Researcher: The target is the flagellar protein FliJ from Zooshikella, and its binding site poses a mixed problem. Greasy and aromatic side chains lie along its helices among many glutamines, with positive charge nearby. A binder has to cover the greasy part without stranding polar groups, and find partners for the charge. Here are the sequences.

Target, FliJ: MEMKRSDRLSTVLRVAEVKEAKVAKQFGRLQEQLLYEQKKLEQLLNYETEYQENAKPAAGRPVTVRRLQQMSQFLTQLTQAVHQQQQQVDNINKHCESLRDVWVEAHQHTQTMQQLLDRYRQEEQRQEEKQEQQDADEVNTQQFIRGKQGQ
Starting binder, 67 residues: MAKILRLLRRALRNADDPDEFRRLLEELEEEAKKSPDPVIRPLIRAAIRFPGPDAKDPIKFLIDFLE

The predicted pose of the binder on its target:
Amino acid sequence: MEMKRSDRLSTVLRVAEVKEAKVAKQFGRLQEQLLYEQKKLEQLLNYETEYQENAKPAAGRPVTVRRLQQMSQFLTQLTQAVHQQQQQVDNINKHCESLRDVWVEAHQHTQTMQQLLDRYRQEEQRQEEKQEQQDADEVNTQQFIRGKQGQ
Amino acid sequence: MAKILRLLRRALRNADDPDEFRRLLEELEEEAKKSPDPVIRPLIRAAIRFPGPDAKDPIKFLIDFLE
């Protein structure tokens, strides 16, 4: 049995749909990672803010020079950690932007193949309807001829 | 990172034992050196510079952050 052009194209479309779904899944996983890393950045920023507020001398409570030095050193490292986490978030966000472009391209390819498949099916349907009308006309002609002969 | 978290928890539990606490912080420093994580390594190194009781709050934060 010879395959229709639409049947052959439907196989190509199926491959395109699998590729699009695969990219969409990768994009979703990366977005989940971005949300996770953004939450970690928020945790660091909140702790940095609290630590800075707690490091300010409260009225009536003296702080030794040694304790102040230790707090300053820890705050320096905490600020560095915030910076490093911000860079991680920025890097993942750039990767998300790149993967979004890949998904858009895959989606457009799938849509193009779907539109072509729809056109082939419509053309094939029109040809089938044309043949069915021709077949019906031939049957009616044969019944008319038989009715005359039976007279 | 699982070993670092276990060491942090042990250090918190043993903060009132000066010899055990110091040994755990030395082990933490060695594990932090092995980590490629640019966020965790400097935080651990800074936290272990606090003497025993003062290190509790930074260690509690690090445990929460890593969980």
């Amino acid at each position: 049995m010879e395959m229709k052009r639409s049947d052959r194209l439907s196989t190509v479309l199926r491959v395109a749909e699998v590729k699009e779904a695969k990219v969409a899944k990768q994009f979703g996983r990366l977005q989940e990672q971005l949300l996770y890393e953004q939450k970690k950045l928020e945790q660091l920023l909140n702790y940095e803010t609290e630590y800075q507020e707690n490091a300010k001398p409260a009225a009536g409570r003296p702080v030794t020079v040694r304790r102040l030095q230790q707090m300053s050193q820890f705050l320096t490292q905490l600020t560095q950690a915030v910076h490093q986490q911000q860079q991680q978030v920025d890097n993942i966000n750039k990767h998300c932007e790149s993967l979004r472009d890949v998904w858009v391209e895959a989606h457009q390819h799938t849509q193009t193949m779907q539109q072509l498949l729809d056109r082939y099916r419509q053309e094939e349907q029109r040809q089938e309807e044309k043949q069915e009308q021709q077949d019906a006309d031939e049957v009616n002609t044969q019944q008319f001829i038989r009715g005359k002969q039976g007279q | 990172m699982a070993k670092i978290l276990r060491l942090l928890r042990r250090a918190l539990r043993n903060a009132d034992d000066p010899d055990e606490f110091r040994r755990l912080l030395e082990e933490l420093e060695e594990e932090a050196k092995k980590s490629p994580d640019p966020v965790i390594r400097p935080l651990i190194r800074a936290a272990i510079r606090f003497p025993g009781p003062d290190a509790k709050d930074p260690i509690k934060f690090l445990i929460d952050f890593l969980e």

Modeller: In the starting model, the binder's third and fourth helices and the loop between them do most of the work. Binder L43, A46, F50 and P58 cover a patch around the target's F74, while F61 and F65 reach the target's L44. Binder D54 pairs with the target's R67. Everything here, structures and outcomes alike, is computed: a prediction model's scoring of the interface sorts the variants, and no assay has tested them.

Researcher: Take helix 3 first. What do R to K at position 45 and R to Q at position 49 do together?

Modeller: The modelled interface improves, and both swaps carry forward as the baseline. Binder R45 has no steady partner, whereas K45 rests against the target's Q77. R49 hydrogen-bonds to the target's Q73; Q49 instead lies against Q73 and F74. A neutral side chain may suit this glutamine-rich stretch better than arginine, but the pair can't be separated, so neither swap earns the credit alone.

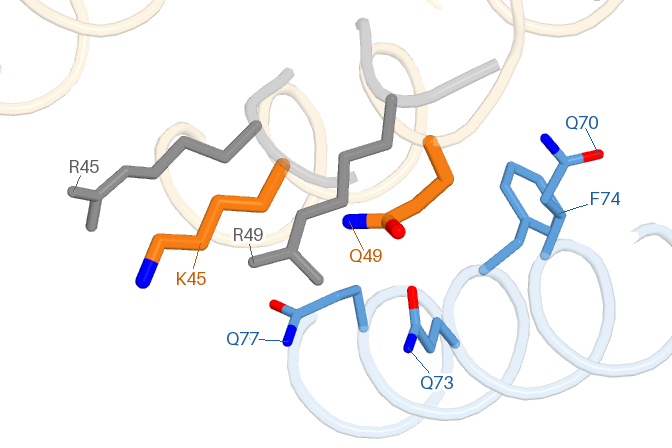
R45K and R49Q with the target's Q70, Q73, F74 and Q77; the old side chains are gray, the new ones orange and the target's residues blue. In every panel, a dashed line is a polar contact in that particular model; the description keeps to bonds found in a majority of the models.

Researcher: Next, P to A at position 42, also on helix 3?

Modeller: That variant is less likely to bind, by the model, so the baseline stays. Binder P42 touches the target's Q80 and A81, and A42 keeps only A81. The smaller side chain probably covers less of the target here. Binder F50 also loses its contact with the target's M71.

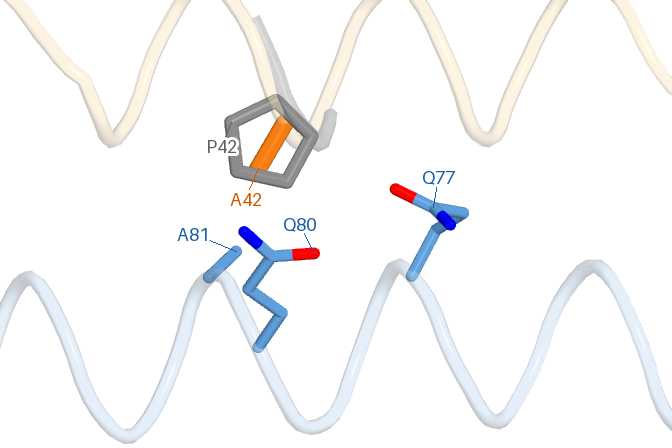
P42A beside the target's Q77, Q80 and A81.

Researcher: What about A to N at position 46 with Q to L at position 49?

Modeller: The modelled interface deteriorates badly, and the baseline is kept. Before the swaps, binder A46 sits against the target's F74 and Q77, and Q49 against Q73 and F74. Afterwards the model can't settle on a placement for the binder, so there are no new contacts to read. Putting polar asparagine where a small, greasy alanine meets F74 is a plausible cause, but position 49 changes too, and the blame can't be divided.

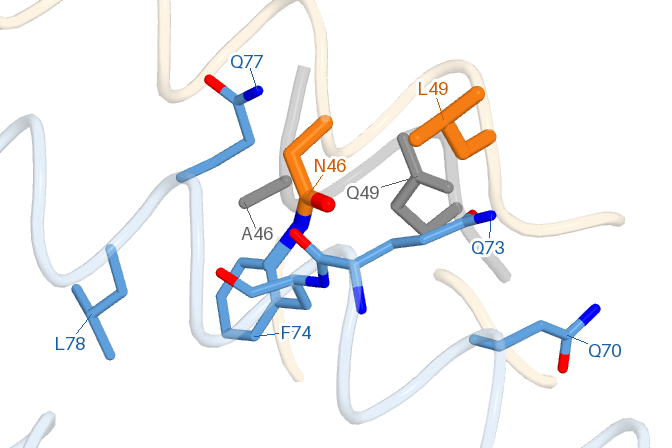
A46N and Q49L near the target's Q70, Q73, F74, Q77 and L78.

Researcher: Moving to helix 4, D to S at position 64?

Modeller: It makes essentially no difference to predicted binding, and the baseline stands. Binder D64 only grazes the target's Q43, and S64 has no steady contact. A residue with so little to do at the interface probably has little to lose.

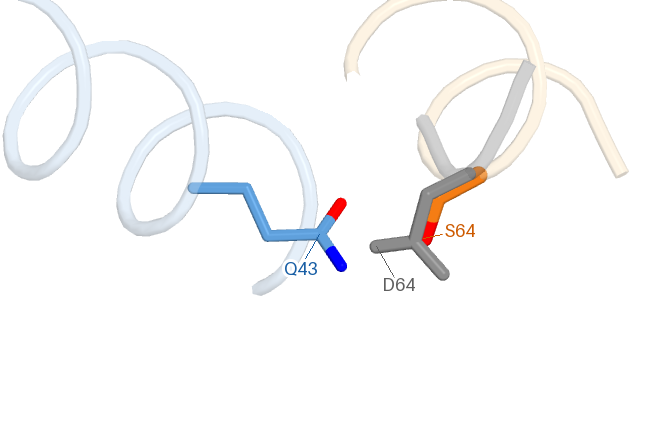
D64S and the target's Q43.

Researcher: Back to position 42, this time P to M?

Modeller: By the model, this variant is about as likely to bind as the baseline, which remains in place. Binder M42 keeps the target's A81 and trades Q80 for Q84. Nearby, Q49 gains a hydrogen bond to the target's Q73, but K45 loses Q77 and F50 loses M71. The longer greasy side chain seems to preserve coverage that alanine gives up, without adding a net benefit.

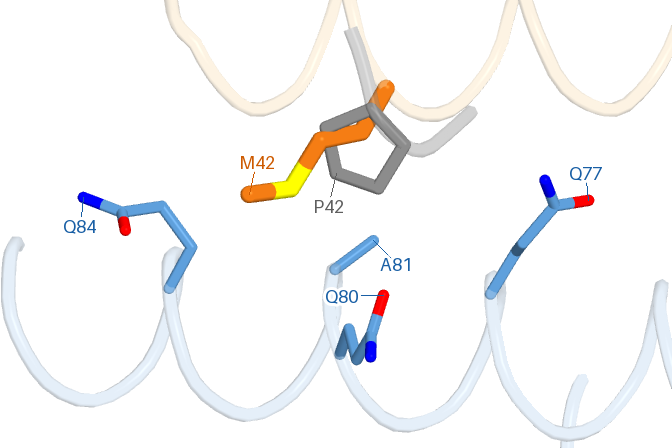
P42M with the target's Q77, Q80, A81 and Q84.

Researcher: And P to I at position 38, in the loop before helix 3?

Modeller: The modelled interface deteriorates, so the swap is dropped. Binder P38 and I38 both lie against the target's Q84. The one recorded loss is elsewhere, between binder Q49 and the target's Q73. These contacts don't really explain the result.

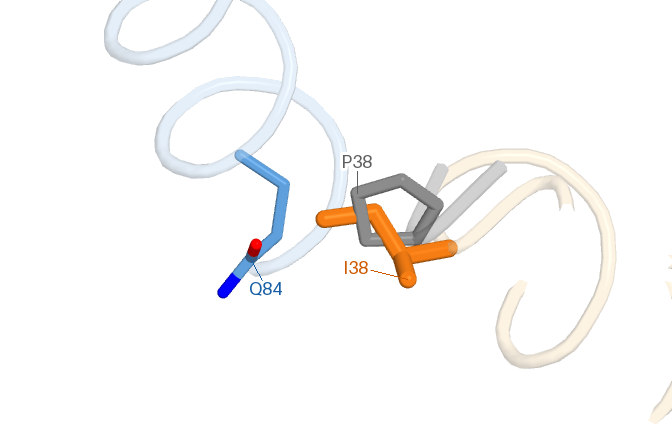
P38I at the target's Q84.

Researcher: In the loop between helices 3 and 4, what does F to L at position 50 do?

Modeller: This variant is more likely to bind, by the model, and L50 joins the baseline. Binder F50 covers the target's R67, Q70, M71 and F74; L50 gives up R67 and keeps the other three. Binder L43 regains the target's L78 and P51 picks up Q70, although P38 and P42 lose their contacts. A smaller, still greasy side chain may simply fit this patch better than a phenyl ring.

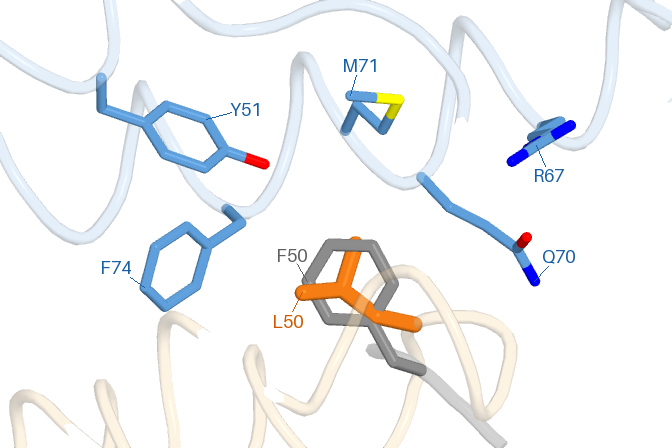
F50L against the target's Y51, R67, Q70, M71 and F74.

Researcher: Now the middle of helix 3: L to F at position 43?

Modeller: Predicted binding drops sharply, and the baseline keeps its leucine. Binder L43 touches the target's F74, Q77, L78 and A81. F43 still meets F74 and L78, but swaps Q77 and A81 for L44 and Y47. The bulkier ring probably doesn't fit the space that leucine fills.

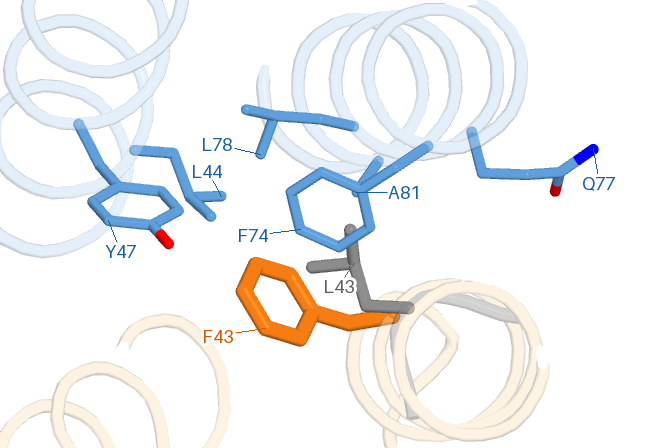
L43F among the target's L44, Y47, F74, Q77, L78 and A81.

Researcher: D to S at position 57, near the start of helix 4?

Modeller: The model sees no real change, so the baseline is untouched. Binder D57 just brushes the target's Y47. S57 hydrogen-bonds to Y47 through both its backbone and its side chain, yet the prediction doesn't improve. Extra polar contacts at this spot evidently don't guarantee a better interface.

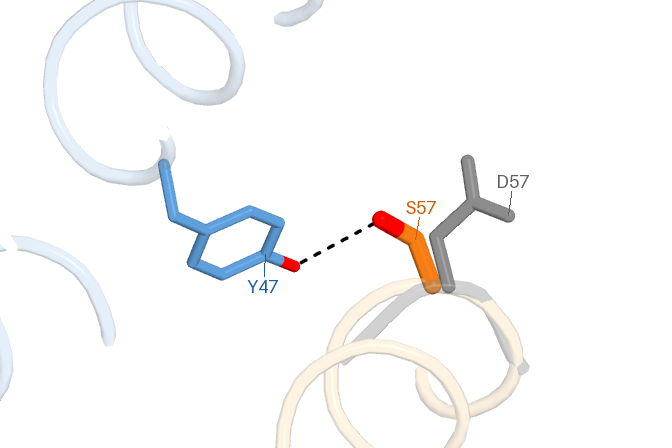
D57S and the target's Y47.

Researcher: What if A becomes K at position 47, on helix 3?

Modeller: The modelled interface deteriorates severely, and alanine stays. Position 47 has only slight contact with the target's F74, before and after. Around it, binder L43 exchanges the target's L78 for L44, while P42 gains A81 and K45 gains Q77. A long, charged side chain is probably a poor match for a small slot next to an aromatic residue.

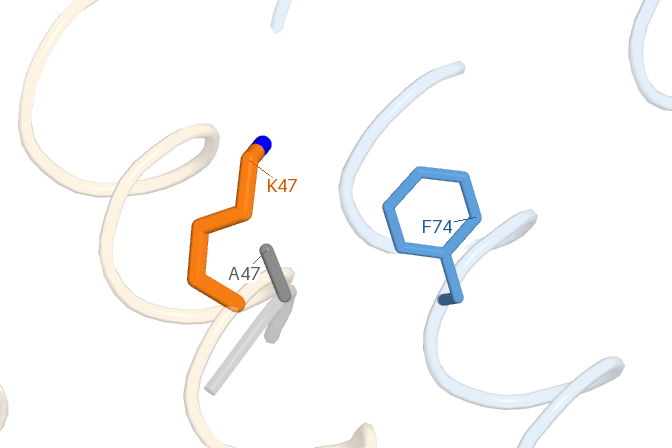
A47K near the target's F74.

Researcher: On helix 4, F to L at position 61?

Modeller: It is far less likely to bind, by the model, and F61 is retained. Binder F61 covers the target's Q43, L44 and Y47. L61 holds on to Y47 and reaches L78, but loses Q43 and L44, and binder F65 loses Q43 as well. Leucine is greasy too, so the missing size and aromatic ring are the likelier problem.

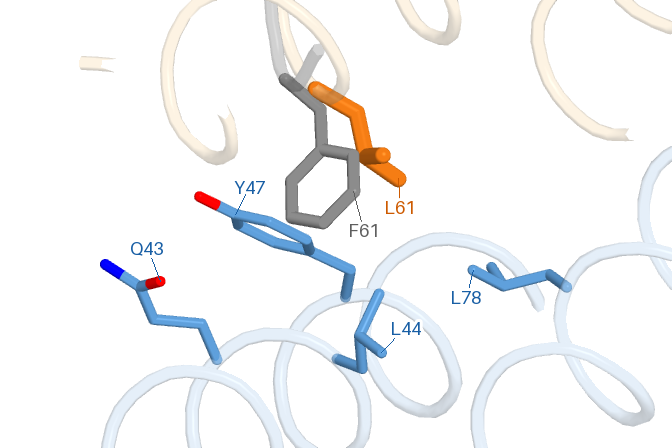
F61L with the target's Q43, L44, Y47 and L78.

Researcher: Position 64 again, D to A?

Modeller: Predicted binding holds level, and the baseline doesn't change. Both D64 and A64 make only marginal contact with the target's Q43. Serine gives the same result here, which suggests that neither the charge nor the polarity of this side chain matters much.

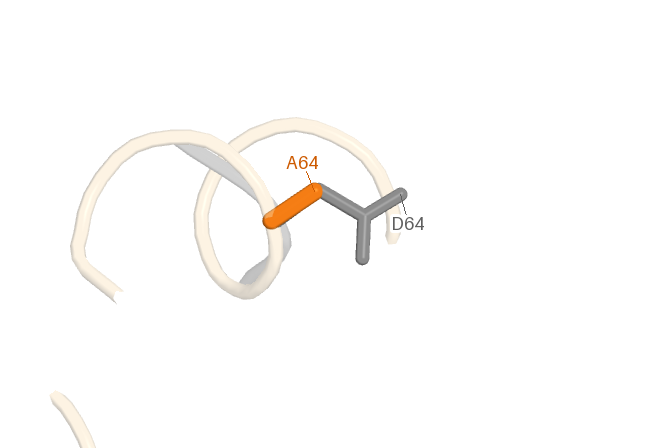
D64A, with no target residue close enough to be drawn.

Researcher: And position 43 once more, with L to M?

Modeller: Another steep fall in the modelled interface, so leucine remains. Binder M43 keeps the target's L78 and A81 but loses F74 and Q77. Gains elsewhere, including a salt bridge from binder D37 to the target's K40, don't make up for it. Phenylalanine and methionine are both greasy, and both lose Q77, so leucine's particular size and shape seem to matter here.

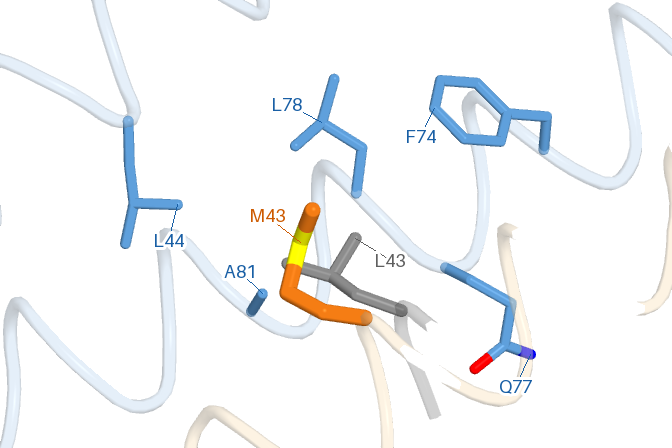
L43M beside the target's L44, F74, Q77, L78 and A81.

Researcher: Consider two swaps on helix 4, P to D at position 53 and F to L at position 65.

Modeller: Together they leave predicted binding about where it was, and the baseline stands. Binder P53 touches the target's R61, and D53 has no steady contact. L65 meets the same target residues as F65: K40, Q43 and L44. Leucine is probably greasy enough to hold that spot, though a small effect from one swap could hide behind the other.

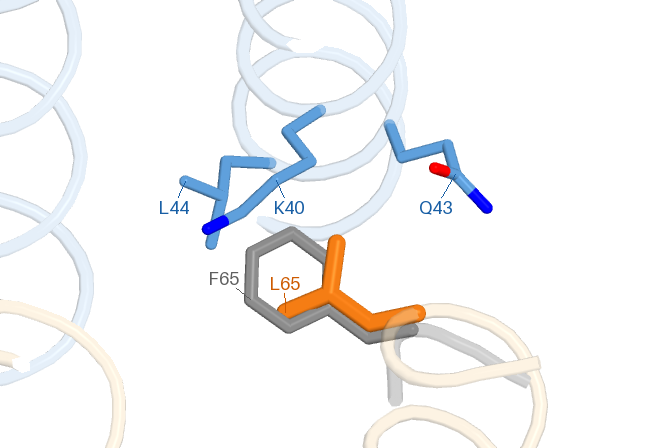
The F65L swap from this pair, with the target's K40, Q43 and L44.

Researcher: V to P at position 39 with F to G at position 65?

Modeller: The modelled interface collapses, and neither swap is kept. In the baseline, binder V39 lies against the target's A81 and Q84, and F65 against K40, Q43 and L44. With both changed, the model finds no placement it trusts. Glycine has no side chain to cover L44, which may contribute, but proline at 39 could be equally responsible.

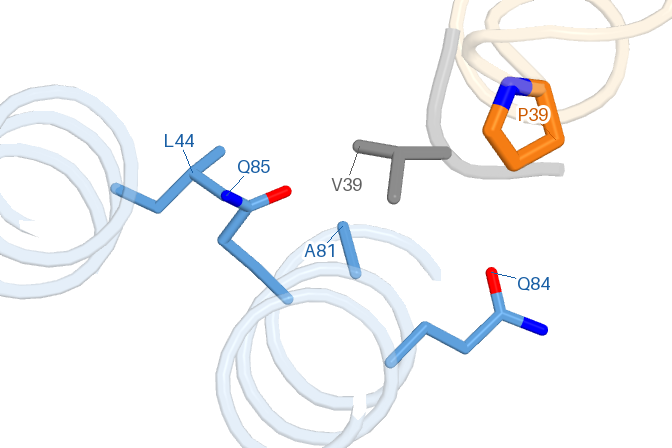
The V39P swap from this pair, laid onto the earlier design's pose, with the target's L44, A81, Q84 and Q85.

Researcher: At position 57, D to Y?

Modeller: Much less likely to bind, by the model, so the baseline keeps D57. Binder Y57 actually gains contact: it lies against the target's Y47 and E50 and hydrogen-bonds to E50. The contacts therefore don't explain the fall. Serine is tolerated here, so the bulk of tyrosine is one possible reason.

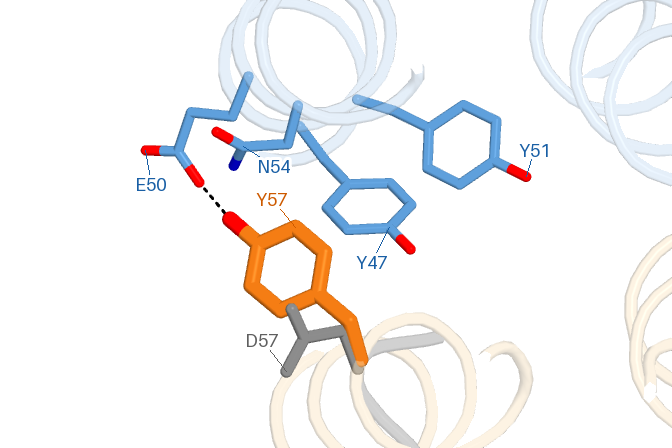
D57Y around the target's Y47, E50, Y51 and N54.

Researcher: In the loop, P to E at position 51?

Modeller: The modelled interface improves, and E51 enters the baseline beside L50. Binder P51 touches only the target's Q70. E51 leaves it and forms salt bridges with the target's R61 and R67. A negative charge facing two positive ones is the likely reason.

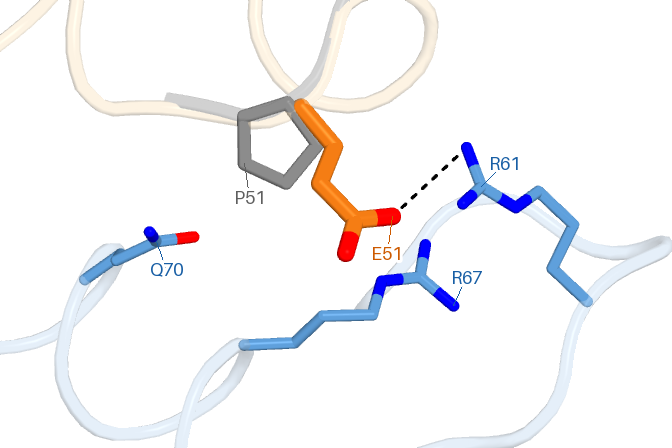
P51E facing the target's R61, R67 and Q70.

Researcher: And L to H at position 50 combined with E to D at position 51?

Modeller: That pair is less likely to bind, by the model, and the baseline keeps L50 and E51. Binder H50 hydrogen-bonds to the target's Y51 and still touches F74, but gives up Q70 and M71. D51 pairs with the target's R66 instead of R61 and R67. Binder L43 also loses F74 and L78. A more polar side chain at 50 and a shorter acid at 51 could each hurt; the variant doesn't say which does.

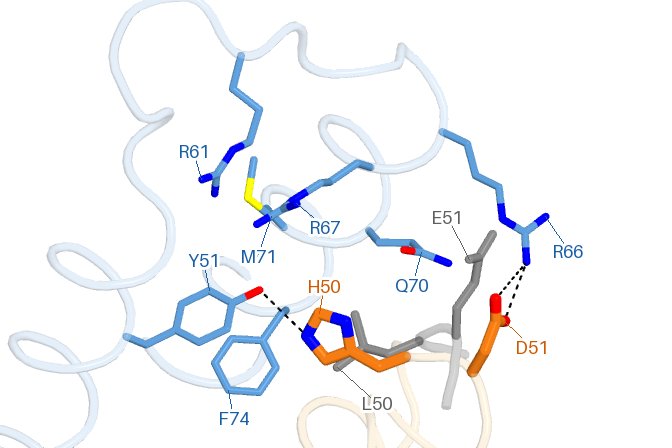
L50H and E51D with the target's Y51, R61, R66, R67, Q70, M71 and F74.

Researcher: Which sequence stands as the best overall?

Modeller: The baseline with K45, Q49, L50 and E51, which the model rates far more likely to bind than the start.

Best binder: MAKILRLLRRALRNADDPDEFRRLLEELEEEAKKSPDPVIRPLIKAAIQLEGPDAKDPIKFLIDFLE

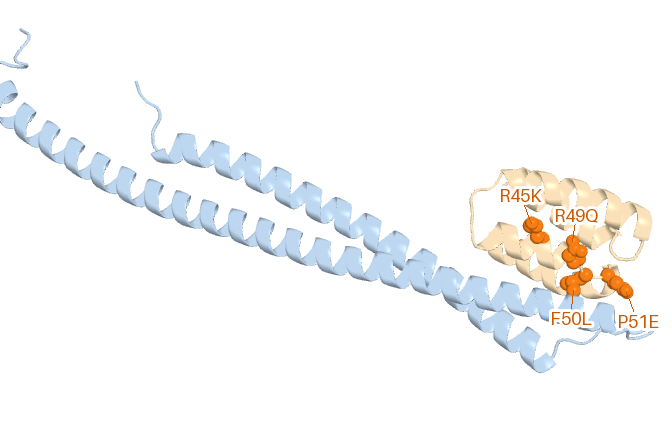
The whole final complex, with the target pale blue, the binder pale orange and the side chains that differ from the start shown as orange spheres.

Researcher: So what does this target want from a binder?

Modeller: The predictions favor a greasy core with charge at its edge. Around the target's F74 and L78, they favor leucine at binder position 43, where phenylalanine and methionine both fail badly, and leucine over phenylalanine at 50. Alanine suits 47, and lysine there is very costly. Alanine at 46 also touches F74, but its only test is tangled with position 49.

Around the target's L44 and Y47, phenylalanine at 61 is strongly preferred to leucine. Position 65 seems to need a greasy side chain, and leucine looks acceptable, though both of its tests include a second swap.

For the target's R61 and R67, the predictions favor glutamate at 51. Binder D54 also pairs with R67, but no variant tests it.

Researcher: And what should a designer avoid?

Modeller: By these predictions, avoid tyrosine at 57, alanine at 42 and isoleucine at 38. Position 64 tolerates serine or alanine, so it offers freedom but little gain. Above all, don't just count contacts: tyrosine at 57 adds several, and the modelled interface still gets much worse.